# Substitutions in a nanobody against a bacterial integrase core domain protein

The target is a bacterial integrase core domain protein: MVERDFRAGGPNELWLTDITEFKLPSEEKAYLSPVIDCFDGLVVSWRIGRRPNAALANGSLEDACRTLAPGQRPVCHSDRGCHYRWPGWIGICEGNGLVRSTSRKGCSPDNSACEGFFGRLKNEFFYHRDWSGVTMESFMELLDEYIRFYNERRKKQSLGWMSPMQYRISKGLAA

The starting nanobody, numbered sequentially like the target: DVQLQASGGGSVQAGGSLRLSCVASQNGVFDYGVGWYRQVPGSQRERVALIFGGDAVVAGSVEGRFTISRDNAKNSIYLQMNNLKPEDSAVYYCRAFFKRFYWGQGTQVTVSS

Here is the predicted structure of the unmutated complex.
């Protein structure tokens, strides 16, 4: 059964990834492939592109792996989409010592942190806004900026919600 | 067509303050993705501060010293820069998203030690 507890005890223990689609009024589509750290909800890496291909997924994973310190070997959780079963993806995981974890075939768990991330992203960034007249290039640039904004906001929230030990180290900061 | 006019740069001693302003030529320009960037010669522009919707963030290098704000009634955004350091010397640019990205012209900030 797919693991339902996506909380890690520290950074780079459990990563989640998936690909999501944004459809513009022009009928053009953008795709986002992020790697999300379950410790703090930060987006470790991401790629944005016009096609939901293996290069998009593999690129984001390679970028995430470059952030690892020696000896860090995250579990990388995904669904069973074809990108995550192809030799390129498996090779990156094996080459970096990652442990692959996948959903059951044909299942998408409701409690996935990656699913919750995409829902929040779409509600905050994409839904309830007028995208008419926006080019795909401008849309992708804005999405990239939003993820950087999301990460900065998330880092500040995590600092305020640190473990008891981390909080005591940082005390003296007003809320 | 949208125009952004940045102003408020100048020369200050280290530890001083400056307030940058950016005025848009029409309403609604600062409703979404807006920010301040800076550039030293020979480097890429770096992000200093962003507002998305109702929330703001600043870069770690200026945390606790710089504040971005927005005044929709004046079609303006601001960057309050306190406790300035020589490494803050740069040309500062505002940027806004209004169907596409627009840049203001730069305003020079020079911090002497």
């Amino acid at each position: 059964m797919v693991e339902r507890d996506f909380r890690a005890g520290g950074p780079n223990e459990l990563w989640l990834t998936d690909i999501t689609e944004f459809k513009l009024p022009s009928e053009e589509k953008a795709y986002l492939s992020p790697v999300i750290d379950c410790f703090d909800g930060l987006v470790v890496s991401w790629r944005i592109g016009r096609r939901p291909n293996a290069a998009l997924a593999n690129g984001s994973l390679e970028d995430a792996c470059r952030t690892l310190a020696p000896g860090q070997r995250p579990v990388c959780h995904s669904d069973r989409g074809c990108h995550y079963r192809w030799p390129g993806w498996i090779g990156i995981c094996e080459g970096n010592g990652l442990v692959r974890s996948t959903s059951r075939k044909g299942c998408s768990p409701d409690n996935s942190a990656c699913e919750g991330f995409f829902g929040r992203l779409k509600n905050e960034f994409f839904y309830h806004r007028d995208w008419s007249g926006v080019t795909m290039e401008s849309f992708m640039e804005l999405l990239d900026e939003y993820i950087r904004f999301y990460n900065e906001r998330r880092k500040k929230q995590s600092l305020g919600w640190m473990s008891p030990m981390q909080y005591r180290i940082s005390k003296g900061l007003a809320a | 067509d949208v125009q952004l006019q940045a102003s408020g740069g100048g020369s200050v001693q280290a530890g001083g303050s400056l307030r940058l302003s950016c005025v848009a030529s029409q309403n609604g320009v600062f409703d979404y993705g807006v920010g301040w960037y800076r550039q030293v010669p020979g480097s890429q522009r770096e992000r200093v501060a962003l507002i998305f919707g109702g929330d703001a963030v600043v870069a770690g290098s200026v945390e606790g010293r710089f504040t971005i704000s927005r005044d929709n009634a004046k079609n303006s955004i601001y960057l309050q820069m306190n406790n300035l350091k020589p490494e803050d010397s740069a040309v500062y640019y505002c940027r806004a998203f209004f169907k596409r990205f627009y840049w203001g012209q730069g305003t020079q900030v020079t911090v002497s030690s």

All structures and binding effects here are predicted by computation, not measured.

## Trial 1: Phe97 to Gln

Phe97, in the nanobody's CDR3, rests against target Val134, Ser138 and Leu142. What does glutamine do here?

Predicted binding is greatly reduced, so the starting design remains the baseline. No reliable binding pose emerges, probably because a polar amide cannot replace the ring's hydrophobic packing.

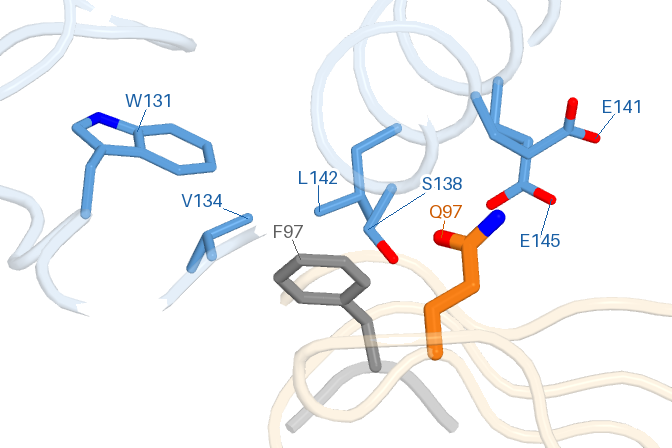
Phe97 to Gln near target Val134, Ser138 and Leu142, with the old side chain gray, the new one orange and target residues blue. These views use one predicted model apiece and draw its polar contacts as dashes; some don't hold up in repeat predictions, and the text doesn't count them.

## Trial 2: Gly53 to Leu

Gly53 in CDR2 has no consistent target contact. What happens when it becomes leucine?

The variant is predicted to bind much more weakly. Leu53 meets target Tyr146, while binder Arg47 and Ala56 gain polar contacts. These gains do not explain the decline.

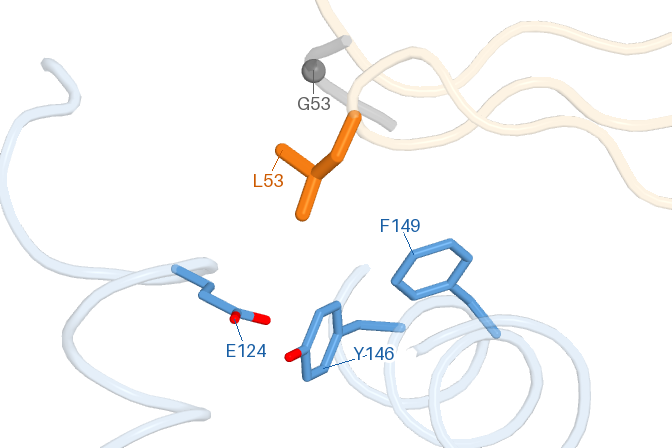
Gly53 to Leu near target Glu124, Tyr146 and Phe149.

## Trial 3: Gly33 to Phe and Phe97 to Gln

Gly33 in CDR1 grazes target Leu142, part of the patch under binder Phe97. How does phenylalanine at 33 combine with glutamine at 97?

Predicted binding is improved, and the pair becomes the baseline. Phe33 covers target Leu142 and Glu145, while Gln97 touches Leu142 and hydrogen-bonds to target Arg129 and Ser138. Binder Phe98 and Lys99 gain backbone hydrogen bonds. Since Gln97 alone ranks far worse, Phe33 probably supplies the packing that lets it take a polar role.

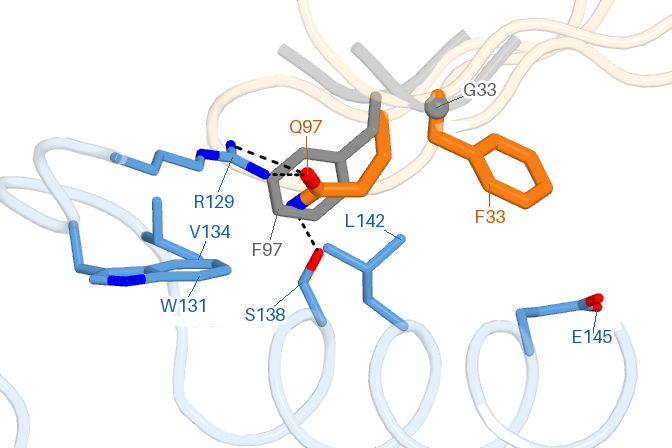
Gly33 to Phe and Phe97 to Gln near target Arg129, Ser138, Leu142 and Glu145.

## Trial 4: Phe33 to Tyr

Binder Phe33 lies against target Leu142 and Glu145. Does tyrosine's hydroxyl make a difference?

Predicted binding is essentially unchanged, and Phe33 stays. Tyr33 keeps both contacts and hydrogen-bonds to Glu145, which may only repay the cost of shedding water.

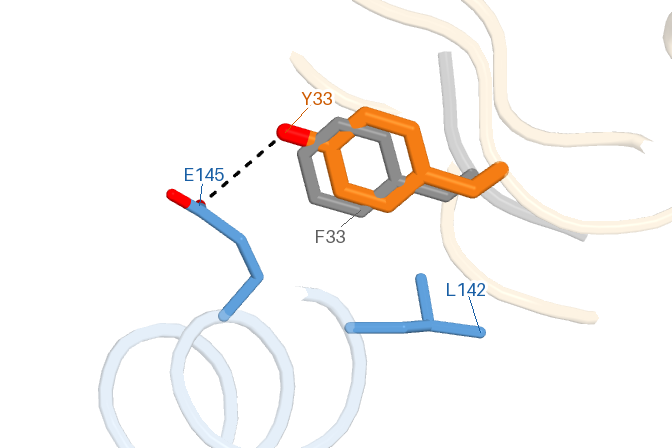
Phe33 to Tyr beside target Leu142 and Glu145.

## Trial 5: Arg95 to Gly and Phe98 to Leu

In CDR3, Arg95 forms salt bridges with target Glu141 and Glu145, and Phe98's backbone hydrogen-bonds to target Arg129. What if they become glycine and leucine, respectively?

The pair is expected to hurt badly, and the model finds no dependable pose. Lost charge pairing or an altered loop could be responsible; the two substitutions' effects cannot be separated.

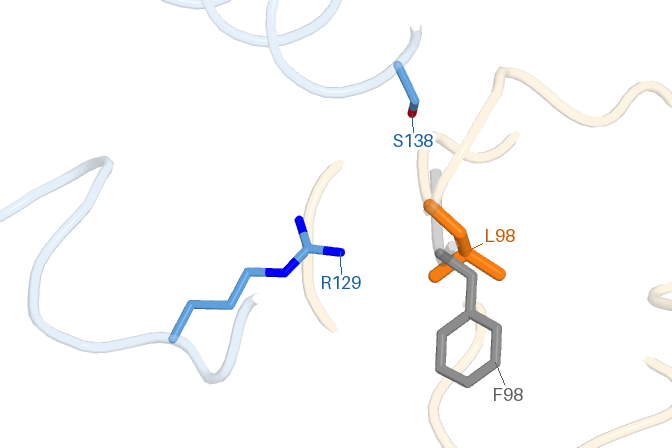
Phe98 to Leu, overlaid on the baseline's pose, near target Arg129 and Ser138.

## Trial 6: Leu50 to Glu and Val57 to Ala

In CDR2, Leu50 and Val57 touch target Phe149, and Val57 also reaches target Arg153. How do glutamate at 50 and alanine at 57 fare?

This variant is far less likely to bind, by the model, and its placement is uncertain. A charge beside Phe149's ring may be costly, as may reduced packing, but neither substitution is tested alone.

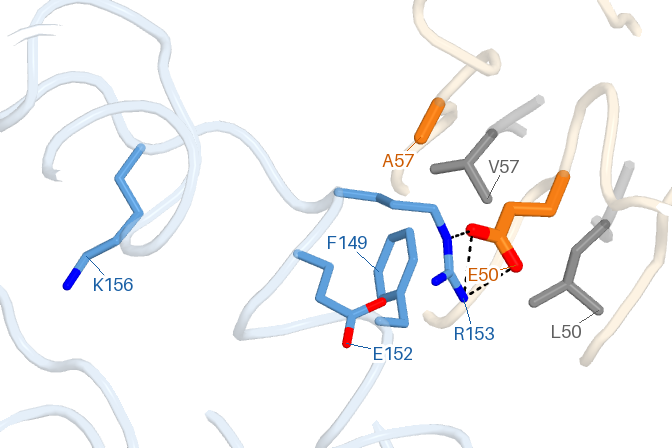
Leu50 to Glu and Val57 to Ala near target Phe149, Glu152 and Arg153.

## Trial 7: Gly53 to Leu

Binder Gly53 still lacks a steady partner. What does leucine do with Phe33 and Gln97 present?

The design is predicted to bind more tightly and becomes the baseline. Leu53 nestles against target Tyr146 and Phe149. Binder Asp55 also meets Phe149, while Leu50, Phe52 and Val57 lose contact with it. Leucine suits this aromatic surface, but the contrast with trial 2 suggests that its benefit depends on how Phe33 and Gln97 seat the nanobody.

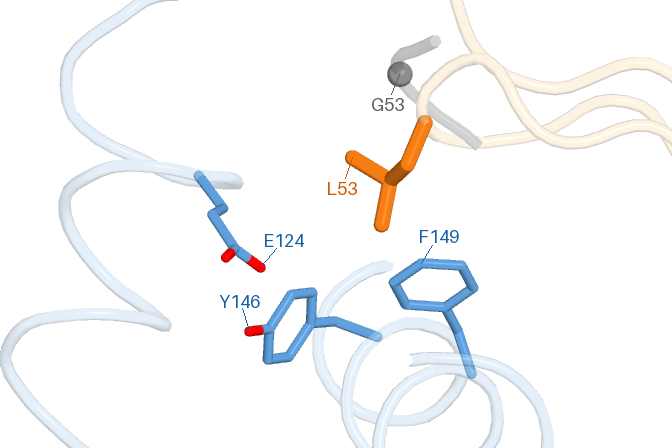
Gly53 to Leu with target Glu124, Tyr146 and Phe149.

## Trial 8: Tyr32 to Ala

Tyr32 in CDR1 leans on target Arg129. What follows from trimming it to alanine?

Predicted binding is sharply reduced. Ala32 hardly reaches Arg129, and binder Phe98 loses its hydrogen bond to that residue. The ring may hold the arginine in position for CDR3.

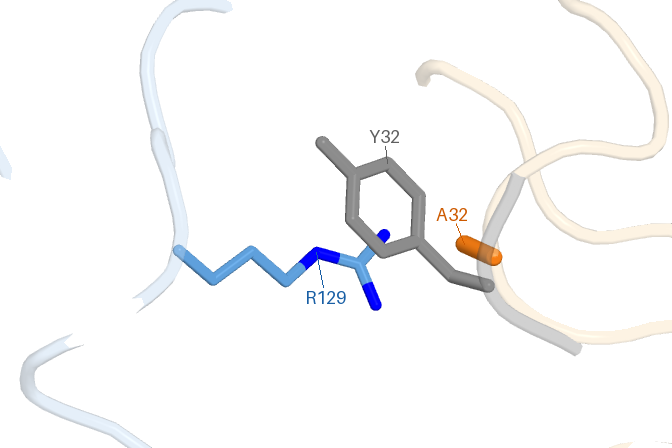
Tyr32 to Ala beside target Arg129.

## Trial 9: Tyr32 to Phe

What if binder Tyr32, against target Arg129, instead becomes phenylalanine?

The variant ranks about the same, so Tyr32 stays. Phe32 preserves the contact, suggesting that the hydroxyl contributes little.

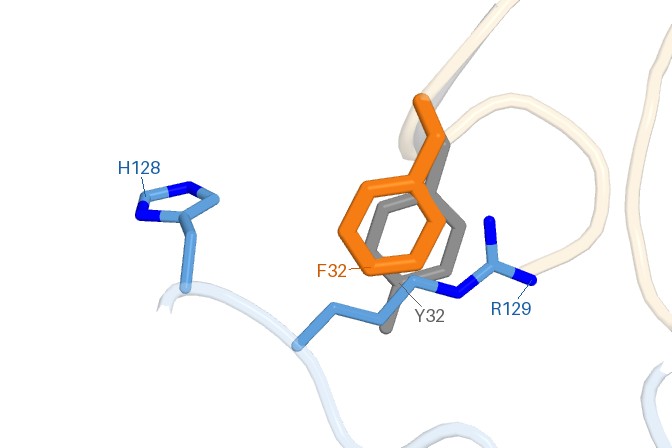
Tyr32 to Phe near target His128 and Arg129.

## Trial 10: Phe98 to Thr

Binder Phe98 contacts target Arg129 through its backbone. How does threonine compare?

It ranks far worse. The backbone bond survives, but binder Gln97 loses its packing against target Ser138, and binder Lys99 its hydrogen bond to target Ser132. Phenylalanine may support a CDR3 shape that the smaller, branched threonine does not.

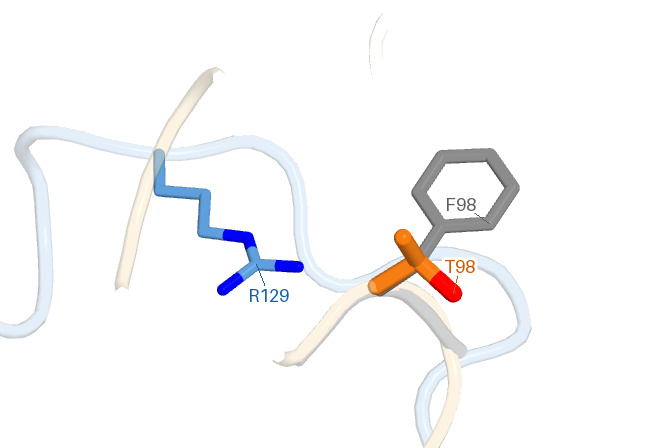
Phe98 to Thr beside target Arg129.

## Trial 11: Ala56 to Trp

Ala56 in CDR2 only brushes target Arg153. What does a bulky tryptophan change?

The substitution is expected to hurt. Trp56 hydrogen-bonds to Arg153 through its backbone and some contacts appear elsewhere, but binder Gln97, Lys99 and Phe101 each lose a contact with target Ser138. The bulk may tilt the nanobody at CDR3's expense.

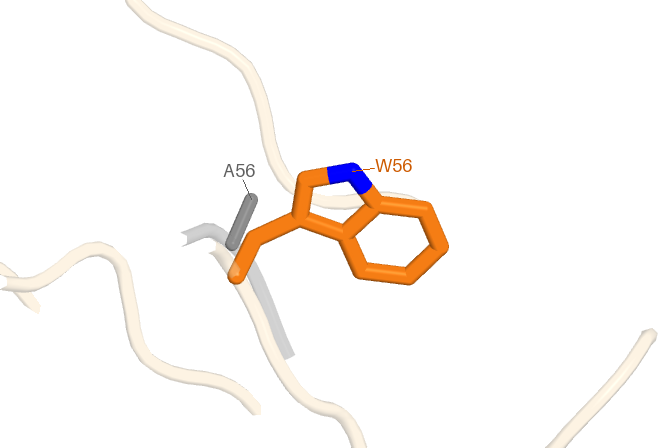
Ala56 to Trp, with no target residue near enough to draw.

## Trial 12: Gln97 to Thr

Binder Gln97 hydrogen-bonds to target Arg129 and Ser138 and touches Leu142. What happens with threonine, another polar residue?

Predicted binding is greatly reduced, with no trustworthy pose. Threonine is probably too short to span glutamine's partners.

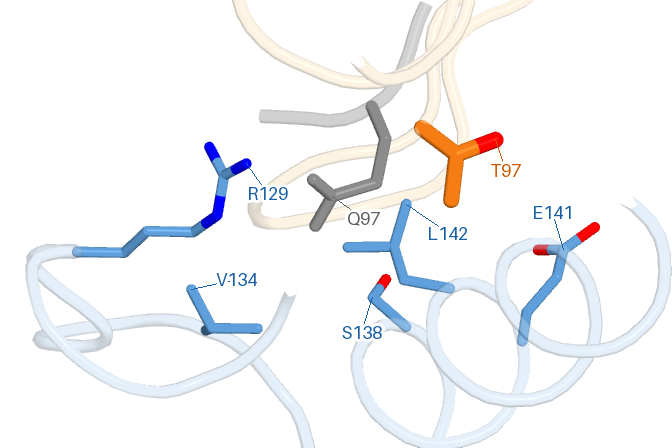
Gln97 to Thr near target Arg129, Ser138 and Leu142.

## Trial 13: Arg100 to Met

Arg100 in CDR3 skims target Thr135 and Ser138. Does switching to uncharged methionine matter?

Predicted binding is about unchanged, and Arg100 is kept. Met100 makes the same faint contacts, so the charge appears unimportant here.

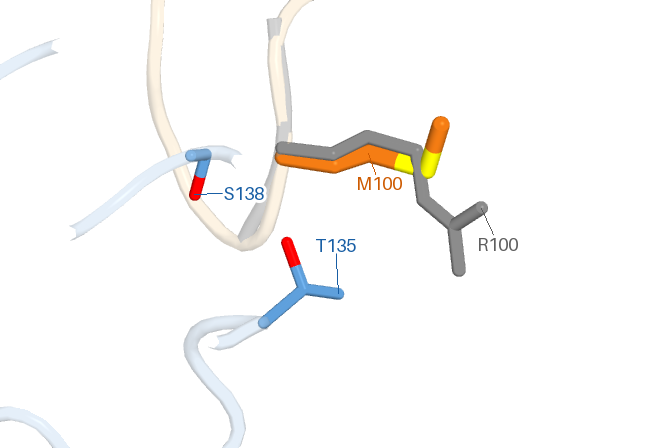
Arg100 to Met near target Thr135 and Ser138.

## Trial 14: Val57 to Ser

Binder Val57 now sits against target Arg153 alone. What is the effect of serine?

It is expected to help, and Ser57 joins the baseline. It touches the same arginine, so contacts do not explain the gain. A small polar group may suit this charged neighbor better.

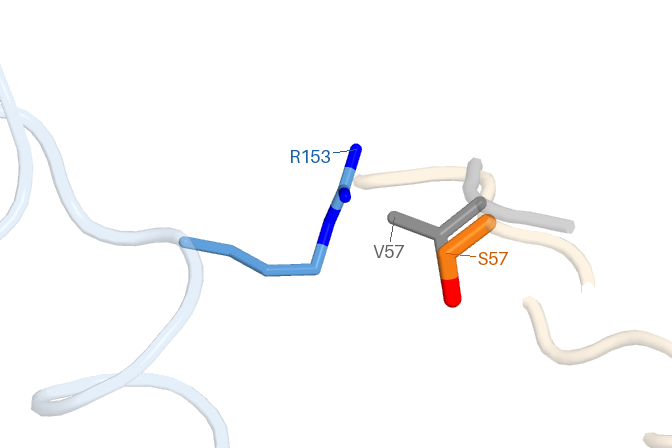
Val57 to Ser beside target Arg153.

## Trial 15: Tyr32 to Trp

Binder Tyr32 still rests on target Arg129. How does the larger tryptophan fare?

The variant ranks roughly level with the baseline, which keeps Tyr32. Trp32 touches target His128 as well as Arg129, but an aromatic face against the arginine seems sufficient.

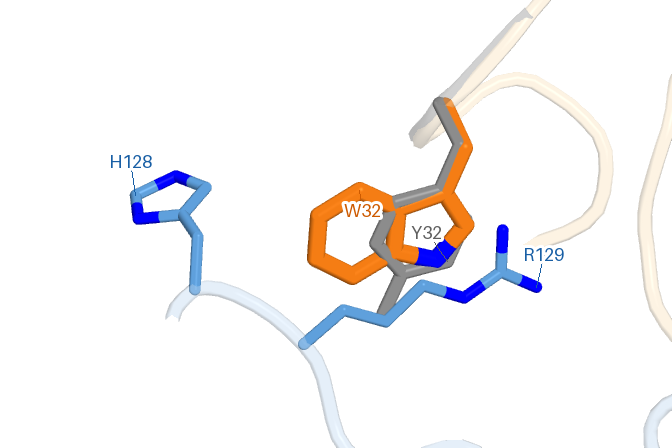
Tyr32 to Trp near target His128 and Arg129.

## Trial 16: Gln97 to Phe

Binder Gln97 links target Arg129 and Ser138 beside Leu142. What does restoring the original phenylalanine do?

The variant is predicted to bind far more weakly. Phe97 contacts target Trp131, Val134, Ser138 and Leu142, but glutamine's hydrogen bonds vanish, as does the bond from binder Phe98 to Arg129. With binder Phe33 already covering Leu142, these bonds seem more valuable than another ring.

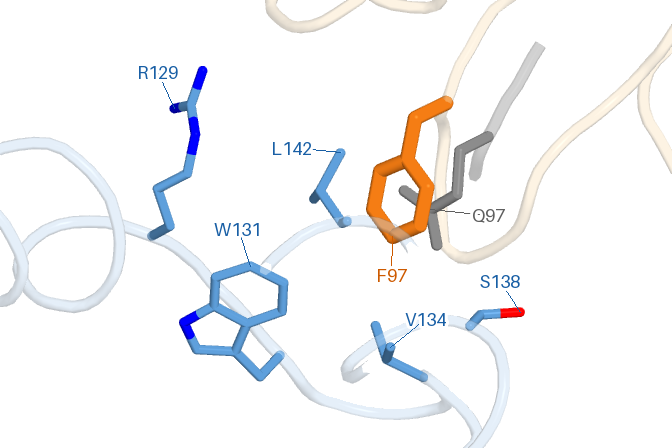
Gln97 to Phe near target Arg129, Trp131, Val134, Ser138 and Leu142.

## The design with Phe33, Leu53, Ser57 and Gln97

The best design comes from trial 14 and ranks far better than the start. It combines Gly33 to Phe, Gly53 to Leu, Val57 to Ser and Phe97 to Gln, and its interface is predicted with confidence.

Its sequence is: DVQLQASGGGSVQAGGSLRLSCVASQNGVFDYFVGWYRQVPGSQRERVALIFLGDASVAGSVEGRFTISRDNAKNSIYLQMNNLKPEDSAVYYCRAQFKRFYWGQGTQVTVSS

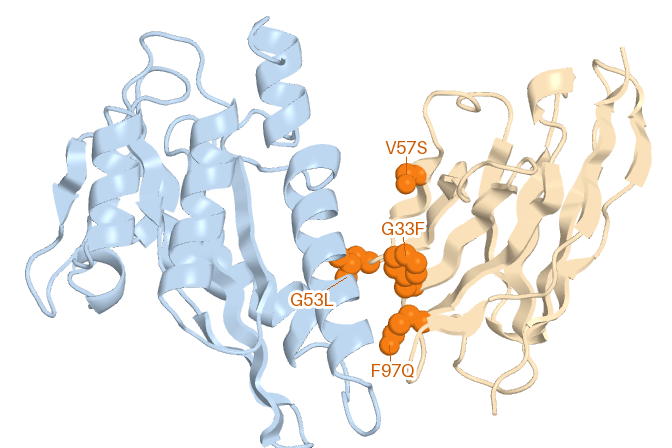
The final complex, with the target pale blue, the binder pale orange and side chains that differ from the start as orange spheres.

## What this target wants from a binder

The predictions favor a hydrophobic center: binder Phe33, Phe52 and Phe101 around target Leu142, and binder Leu53 against target Tyr146 and Phe149. Polar contacts surround it. Binder Gln97 bridges target Arg129 and Ser138, and binder Lys99 hydrogen-bonds along the target loop. Binder Arg47, Arg95 and Asp55 form salt bridges with target Glu145, Glu141 and Arg153, respectively.

On the nanobody, the predictions also favor an aromatic residue at 32, serine at 57 and phenylalanine at 98. They disfavor alanine at 32, tryptophan at 56, threonine at 97 or 98, and the pairs Gly95 with Leu98 and Glu50 with Ala57. Context matters: Gln97 and Leu53 each rank far worse alone, yet Gln97 is favored alongside Phe33, and Leu53 once both are present.